# Side-chain swaps in a minibinder against a DUF1318 domain-containing protein

The starting design was a helical minibinder of 90 residues, set against a mostly helical face of a DUF1318 domain-containing protein from Enterobacterales.

Target sequence: MKAIYAGITAFFLLFSSASWALTLQDAKRQGLVGETLSGYLAPVNESAQAKEFADKINQARLEQYKKVAEQNGLRTEDVAKMAGKKLIDRAPSGEYVKGINGLWLKK

Starting binder sequence: ESILEILLKEFKEKVKERLGRDLTEDQEKIAKEVIEKFMENPDSEKALPLKAIGLLDFAGIFGEDEEEPIEYDKIDDIFKDIMEIYKELQ

This is the structural model for those sequences.
Amino acid sequence: MKAIYAGITAFFLLFSSASWALTLQDAKRQGLVGETLSGYLAPVNESAQAKEFADKINQARLEQYKKVAEQNGLRTEDVAKMAGKKLIDRAPSGEYVKGINGLWLKK
Amino acid sequence: ESILEILLKEFKEKVKERLGRDLTEDQEKIAKEVIEKFMENPDSEKALPLKAIGLLDFAGIFGEDEEEPIEYDKIDDIFKDIMEIYKELQ
């Protein structure tokens, strides 16, 4: 009887572990990732979670920077740098940004 | 009423008519800055970088906006129409 209930509980925990999604807003607010002058996110610390999250977002950003750059006759890198400056400038209080000196600043 | 104010009003009206939405305060500021830059030199490539960033912002690429994304081509077409109006006013 008791072993059956323990097995069922562990089984539900295994199935429910995939129910979360971390939003970009949440990741920045928690200080997991931060904006940089390059236009791409960087991990604030070197955790595997932060790196994987940043890599996913940066891949999507690269695709959008390329599209807009092609539409306007611009270089992708230049679009990305301009976006990075804007993202840093508008980052809300409490978020981390990586400044020109390469150091993290909490807004 | 200045030419800039006329063009920005036309921009906002076209966004409302074609896309069914109003601009946020930040989007209005971006649109104004892009229009001003084009007015300085209508054929200048200096306005293109500012427009590109505006398009990214309007499309919600940066993930901070509660407003629905606007497609790049639709906003780009509206900017083009606004600058044709400006050329006709000169």

The binder's third helix supplied much of the contact. Pro49 lay against target Leu74 and Met82, Ile53 against target Met82, Ala83 and Lys86, and Leu56 against target Gln64, Tyr65 and Val68. Lys51 hydrogen-bonded to target Asn72, while Asp57 formed salt bridges with target Lys86 and Arg90. In the following loop, Ile61 met target Gln64, and Phe62 met target Ala83 and Leu87. From the fourth helix, Tyr72 rested on target Gln64, Lys67 and Val68 and hydrogen-bonded to the first of these, and Asp73 hydrogen-bonded to target Gln71.

Every structure and outcome described here was computed, and none was measured. In each round, a script altered the best design so far, called the incumbent.

1. Relative to the starting design, p.Leu48Arg made the predicted interaction with the target much weaker. Leu48, in the third helix, had only grazed target Asn72 and Leu74. The arginine variant could not be placed reliably, and so marginal a contact did not explain the size of the loss.

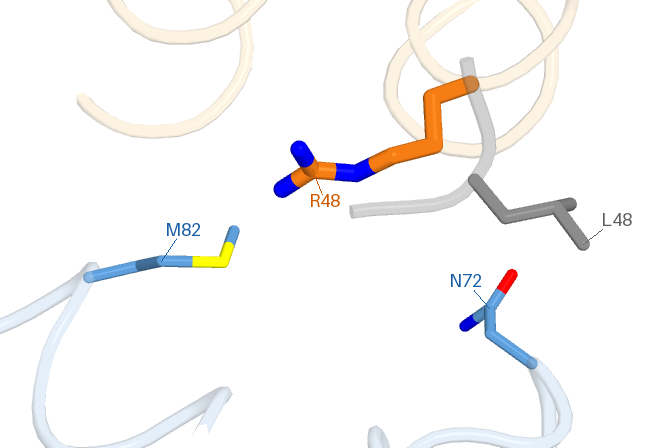
The p.Leu48Arg swap near target Asn72 and Met82, with the old side chain gray, the new one orange and target residues blue, as in all close-ups. Throughout, dashed lines are the polar contacts of just the one model drawn; some don't hold up in repeat predictions, and the text doesn't count them.

2. In the p.Leu50Ser mutant, predicted binding was greatly diminished. Leu50 had made no lasting contact with the target, yet the variant had no dependable binding position. A small polar serine may have deprived the third helix of support within the binder.

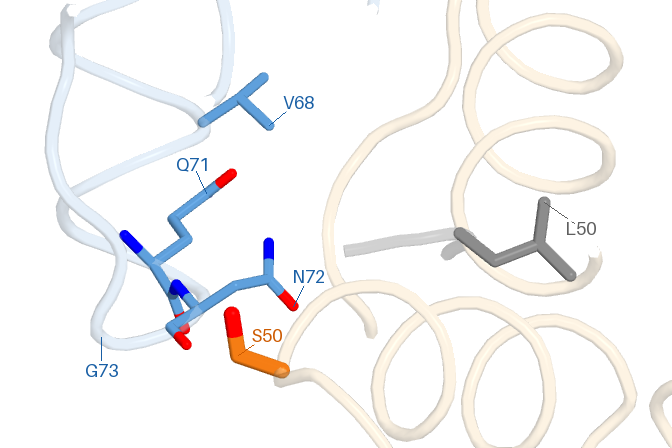
The p.Leu50Ser swap, with target Val68, Gln71, Asn72 and Gly73.

3. Following p.Leu56Ile, the modelled complex was far less stable. Leu56 had nestled against target Gln64, Tyr65 and Val68, whereas the variant's placement was uncertain. Isoleucine is equally hydrophobic but branches nearer the backbone, which suggested that shape mattered at this central position.

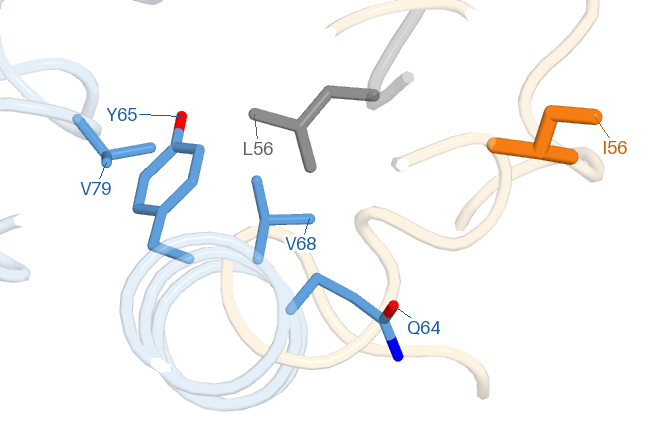
The p.Leu56Ile swap, with target Gln64, Tyr65, Val68 and Val79.

4. According to the model, p.Asp26Glu strengthened the interface, and the variant became the incumbent. Neither acid touched the target consistently from this site in the second helix. Elsewhere, binder Tyr72 gained a hydrogen bond to target Asn72 and left target Lys67, while binder Ile53 left target Lys86. Glutamate suits helices better than aspartate and may have steadied the binder, but the contacts offered no clear explanation.

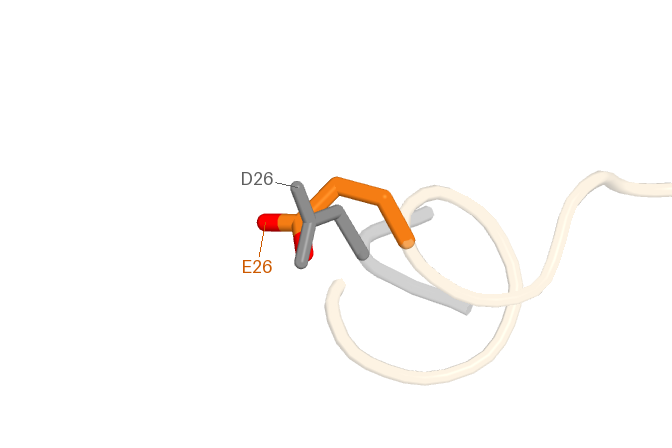
The p.Asp26Glu swap, with no target residue near enough to be drawn.

5. Compared with the incumbent, p.Glu67Phe was predicted to weaken the interaction severely. The binder's Glu67 occupied a loop without regular target contact, and the variant found no convincing fit. Trading a soluble acid for an aromatic ring might have disturbed the loop.

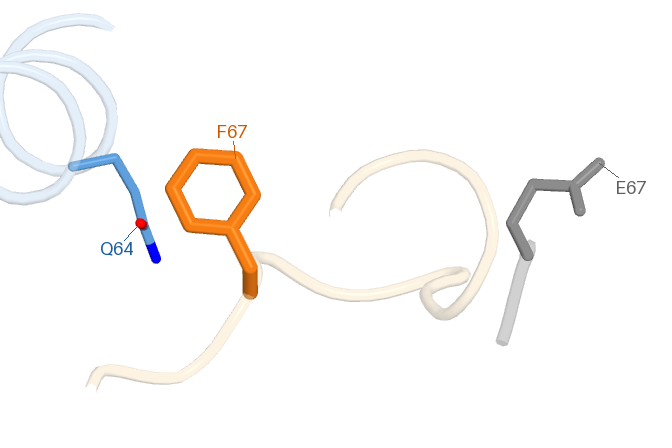
The p.Glu67Phe swap, with target Gln64.

6. The p.Asp57Tyr mutant showed diminished binding in the prediction. Asp57 had paired with the positive charges of target Lys86 and Arg90. A neutral tyrosine cannot form those salt bridges, which probably contributed to the variant's lack of a well-defined pose.

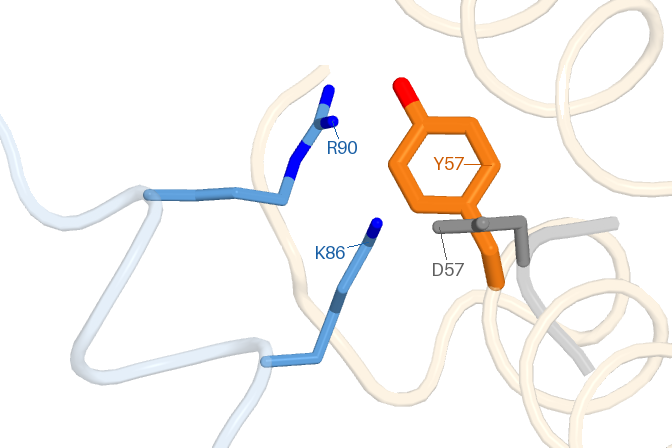
The p.Asp57Tyr swap, with target Lys86 and Arg90.

7. After p.Glu67Phe/p.Tyr72Leu/p.Asp76His, the complex was computed to be less stable. Of the three binder residues, only Tyr72 had engaged the target, lying against Val68 and Gln71 and hydrogen-bonding to Asn72. No trustworthy pose emerged. Since p.Glu67Phe had been harmful alone, the round said little about its two companions.

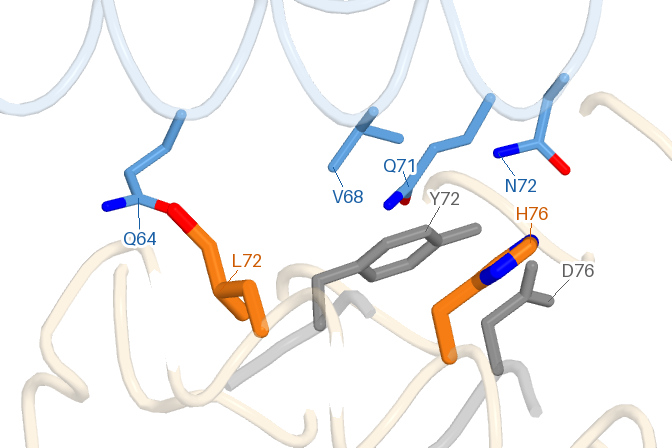
The p.Tyr72Leu and p.Asp76His swaps, with target Gln64, Val68, Gln71 and Asn72.

8. The model indicated that p.Tyr72Arg greatly weakened the interface. The ring that had covered target Val68 and Gln71 was gone, and the variant could not be positioned with confidence. A positive side chain plausibly suited neither the hydrophobic valine nor the nearby target Lys67.

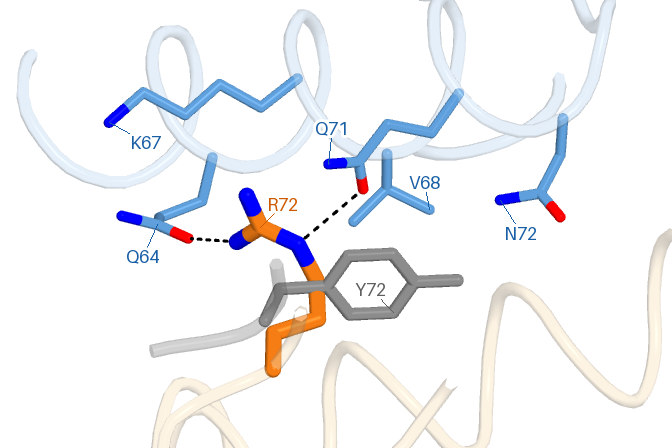
The p.Tyr72Arg swap, with target Gln64, Lys67, Val68, Gln71 and Asn72.

9. Relative to the incumbent, p.Asp65Met gave a weaker predicted interaction. The binder's Asp65 was another loop acid with no persistent target contact, and the methionine variant's pose was unresolved. No lost contact accounted for this, although it echoed the hydrophobic swap at binder position 67.

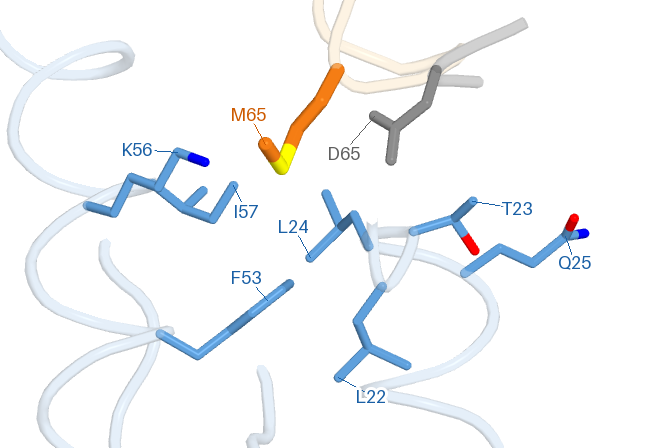
The p.Asp65Met swap, with target Leu24, Gln25, Phe53, Lys56 and Ile57.

10. For the p.Gly63Leu mutant, computed binding fell sharply. Gly63, in the same binder loop, had just brushed target Leu24, and the variant had no reliable placement. Glycine permits tight turns and takes little room, so leucine may have strained or crowded the loop.

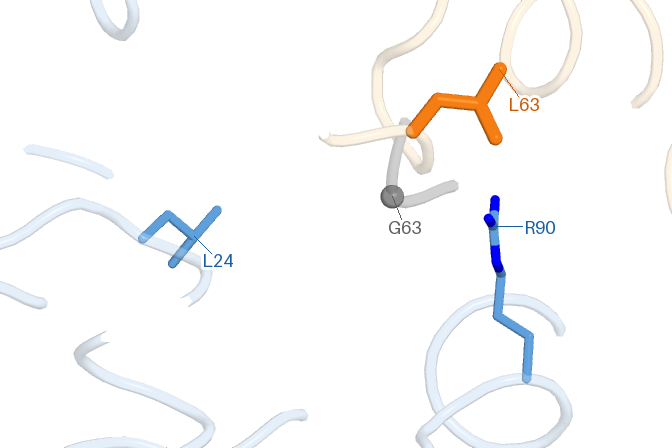
The p.Gly63Leu swap, with target Leu24 and Arg90.

11. Following p.Asp73Gln, the predicted complex was less stable. In the incumbent, Asp73 formed a salt bridge with target Lys67 and a hydrogen bond with target Gln71. The variant's pose was uncertain. Glutamine can still hydrogen-bond but is longer and uncharged, so the acid's charge or short reach probably mattered.

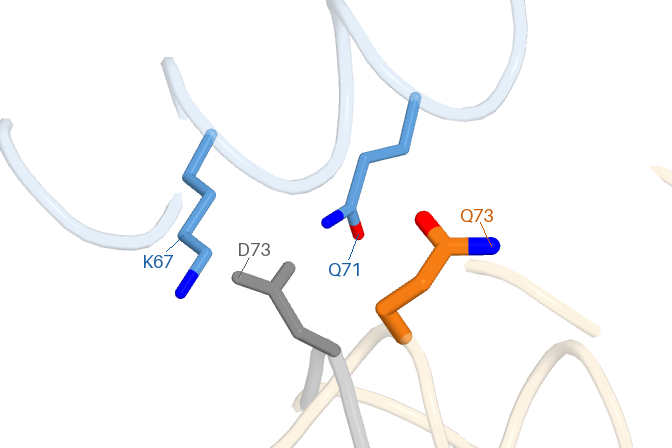
The p.Asp73Gln swap, with target Lys67 and Gln71.

12. In the model, p.Ile53Phe weakened the interface considerably. Ile53 had fitted against target Val79, Met82 and Ala83, and the variant yielded no credible arrangement. This hydrophobic patch may have had too little room for a rigid ring.

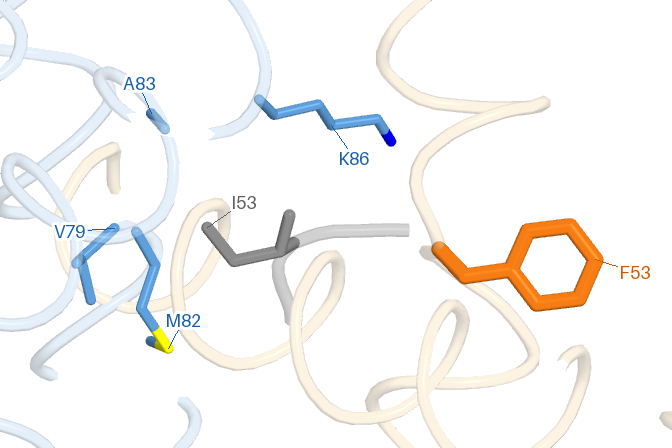
The p.Ile53Phe swap, with target Val79, Met82, Ala83 and Lys86.

13. Against the incumbent, p.Leu48Arg/p.Pro49Lys/p.Asp76His made the predicted interaction much stronger, and all three swaps were carried forward. Where Leu48 had scarcely reached the target, Arg48 lay against target Asn72 and hydrogen-bonded to its backbone. Lys49 kept proline's contacts with target Leu74 and Met82, presumably through its hydrocarbon stem, and His76 made a new contact with target Gln71. The pose shifted, bringing binder Lys51, Leu55 and Ile61 against target Asn72, Val68 and Tyr65, respectively, while binder Tyr72 lost its hydrogen bond to target Asn72. No single swap could be credited. Arg48 had done badly alone in the starting design, so its effect apparently depended on the surrounding sequence.

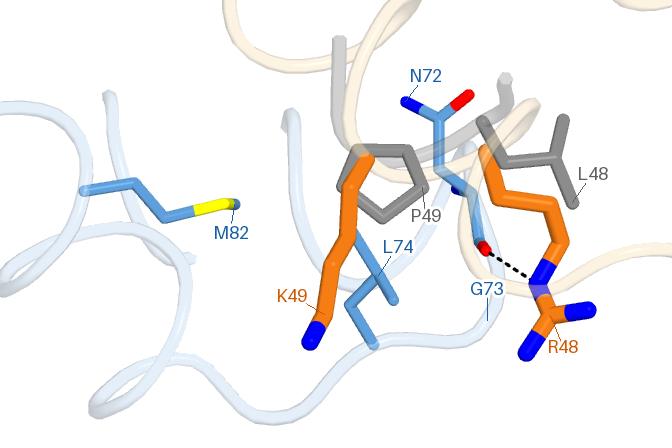
The p.Pro49Lys and p.Leu48Arg swaps, with target Asn72, Gly73, Leu74 and Met82.

14. In the p.Lys51Arg/p.Leu56Ile/p.Tyr72Val mutant, modelled binding was greatly reduced. Arg51 still hydrogen-bonded to target Asn72 but no longer lay against it, and binder Ala52 lost that residue too. Ile56 added target Val79 to its contacts with Tyr65 and Val68. Val72 reached only target Val68, whereas tyrosine had also covered Gln64 and Lys67. The blame could not be apportioned, although Ile56 had already been unfavorable alone.

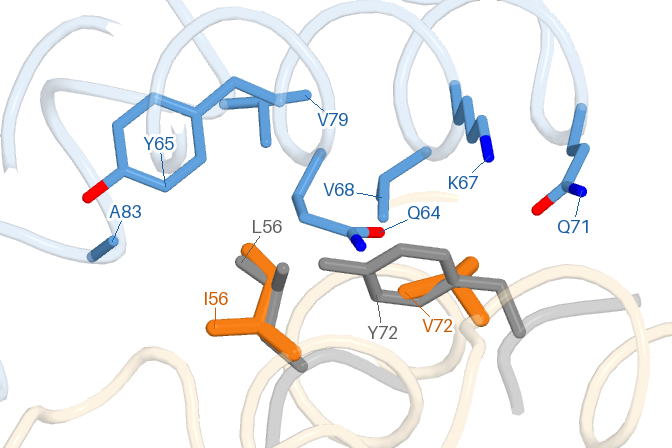
The p.Leu56Ile and p.Tyr72Val swaps, with target Gln64, Tyr65, Lys67, Val68 and Val79.

15. With p.Tyr72Leu, the complex was predicted to be more stable, and this variant became the incumbent. Leucine kept tyrosine's contacts with target Gln64, Lys67 and Val68. Binder Arg48 gained a hydrogen bond to the backbone of target Gly73, while binder Leu55 left target Val68. With the tyrosine's hydrogen bond already gone, a medium-sized hydrophobic side chain evidently sufficed. A swap that had shared in the loss of round 7 was thus beneficial alone in this background.

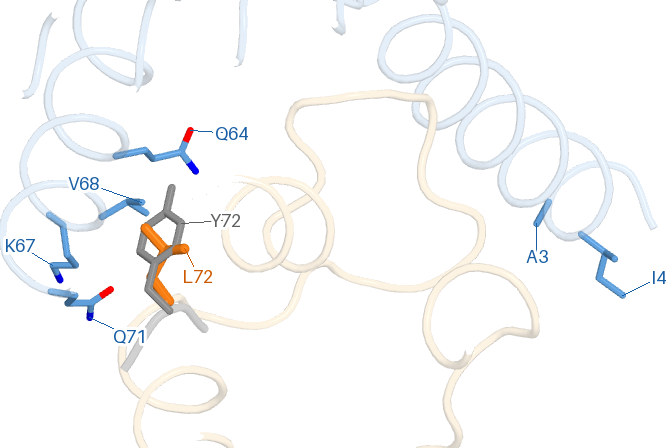
The p.Tyr72Leu swap, with target Gln64, Lys67, Val68 and Gln71.

16. The model suggested that p.Ala52Leu weakened the interface severely. Ala52 had sat against target Asn72, but leucine met target Val68 and Met82 in a shifted pose. Binder Arg48 lost its packing against target Asn72 and its bond to Gly73, and binder Lys49 left target Leu74. New contacts, including those of binder Glu64 with target Leu24 and Arg61, did not compensate. The larger side chain probably wedged this end of the helix away.

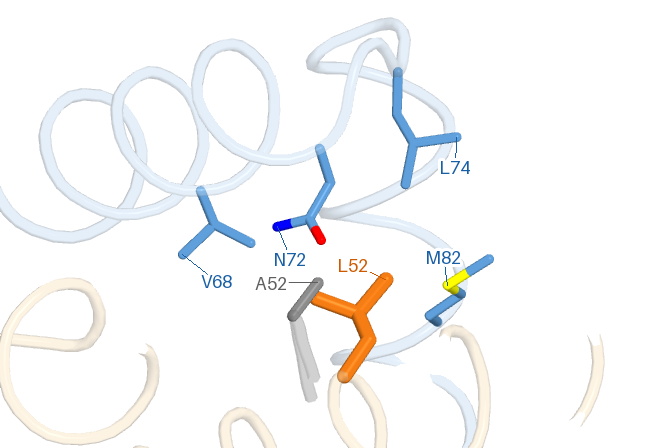
The p.Ala52Leu swap, with target Val68, Asn72, Leu74 and Met82.

17. Relative to the incumbent, p.Leu56Thr/p.Ile61Met/p.Leu72Trp made the computed interaction far weaker. Thr56 only skimmed target Val68, giving up leucine's hold on Gln64 and Tyr65. Met61 exchanged faint contacts with target Gln64 and Leu87 for an equally faint one with Arg90. Trp72 kept target Val68 and hydrogen-bonded to Gln71, but left Gln64 and Lys67. As the pose moved, binder Arg48 lost its bond to target Gly73. Thinner packing at the center was a likely cause, though no swap was isolated.

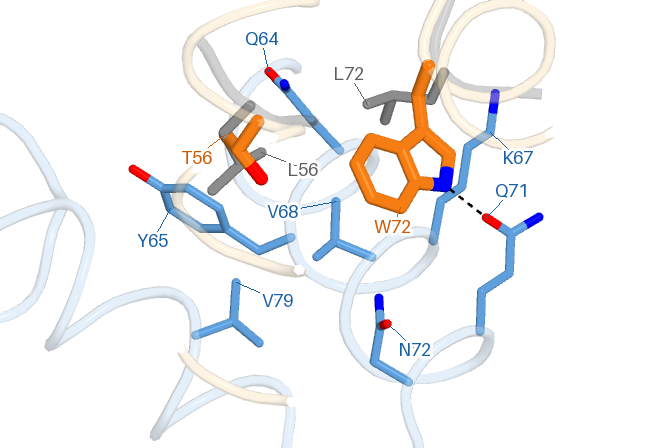
The p.Leu72Trp and p.Leu56Thr swaps, with target Gln64, Tyr65, Lys67, Val68 and Gln71.

18. The p.Ile61Leu mutant had enhanced predicted binding and replaced the incumbent. The binder's Ile61 had hardly reached target Gln64 and Leu87, whereas leucine settled against target Arg61 and Tyr65. Moving the branch one carbon outward seemingly let this loop residue meet the tyrosine ring and the arginine's stem.

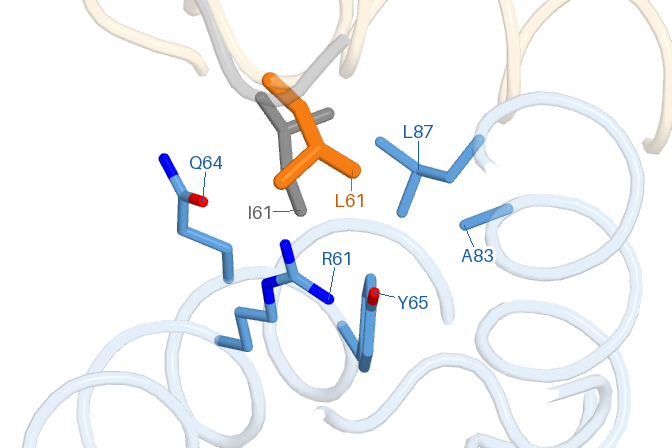
The p.Ile61Leu swap, with target Arg61, Gln64, Tyr65 and Leu87.

19. Following p.Lys51Arg, the modelled complex was less stable, and the incumbent stood. As in round 14, arginine retained the hydrogen bond to target Asn72 but lost lysine's packing against it. The slimmer lysine was probably better able to do both.

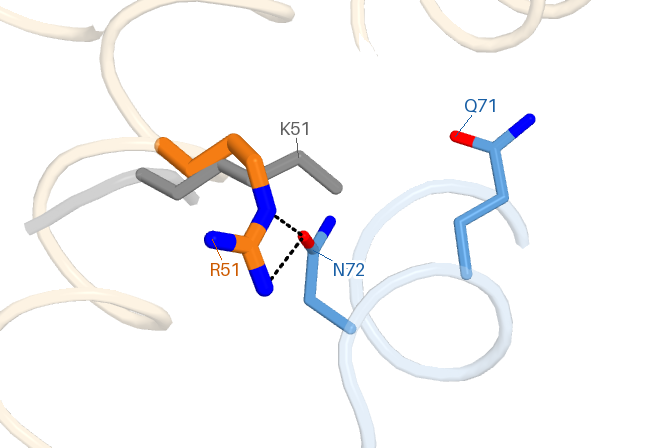
The p.Lys51Arg swap, with target Gln71 and Asn72.

The best design was therefore that of round 18, carrying p.Asp26Glu/p.Leu48Arg/p.Pro49Lys/p.Ile61Leu/p.Tyr72Leu/p.Asp76His. Its interface was confidently modelled, and its predicted binding far exceeded that of the start. Binder Glu26, which had no regular contact when introduced, now formed a salt bridge with target Arg90.

Final binder sequence: ESILEILLKEFKEKVKERLGRDLTEEQEKIAKEVIEKFMENPDSEKARKLKAIGLLDFAGLFGEDEEEPIELDKIHDIFKDIMEIYKELQ

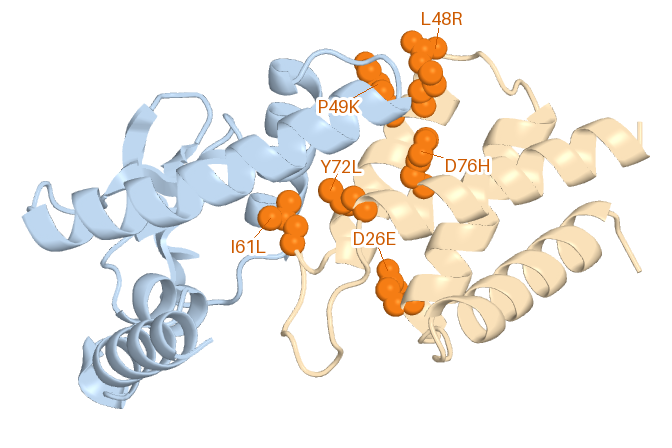
The final complex, with the target pale blue, the binder pale orange and side chains differing from the start as orange spheres.

For this target, the predictions favored a closely fitted hydrophobic center. Leucines at binder positions 56, 61 and 72 covered the target helix bearing Arg61, Gln64, Tyr65, Lys67 and Val68. Binder Ile53 met target Met82, and Phe62, which was never varied, covered target Ala83, Lys86, Leu87 and Arg90.

Around this center, the favored design matched the target's positive charges with acids: Asp57 for Lys86 and Arg90, Glu26 for Arg90, and Asp73 for Lys67. Target Asn72 was surrounded by binder Arg48, Lys51 and a small Ala52, with Lys49 against target Leu74 and Met82 and His76 against target Gln71. The swaps at binder positions 48, 49 and 76 were supported only as a set.

The predictions argued against added bulk at binder positions 52, 53 and 63, branching near the backbone at 56, arginine at 51 or 72, and removal of the acids at 57 and 73. They also disfavored serine at 50 and hydrophobic replacements for the loop acids at 65 and 67, even though those positions had made no steady contact with the target.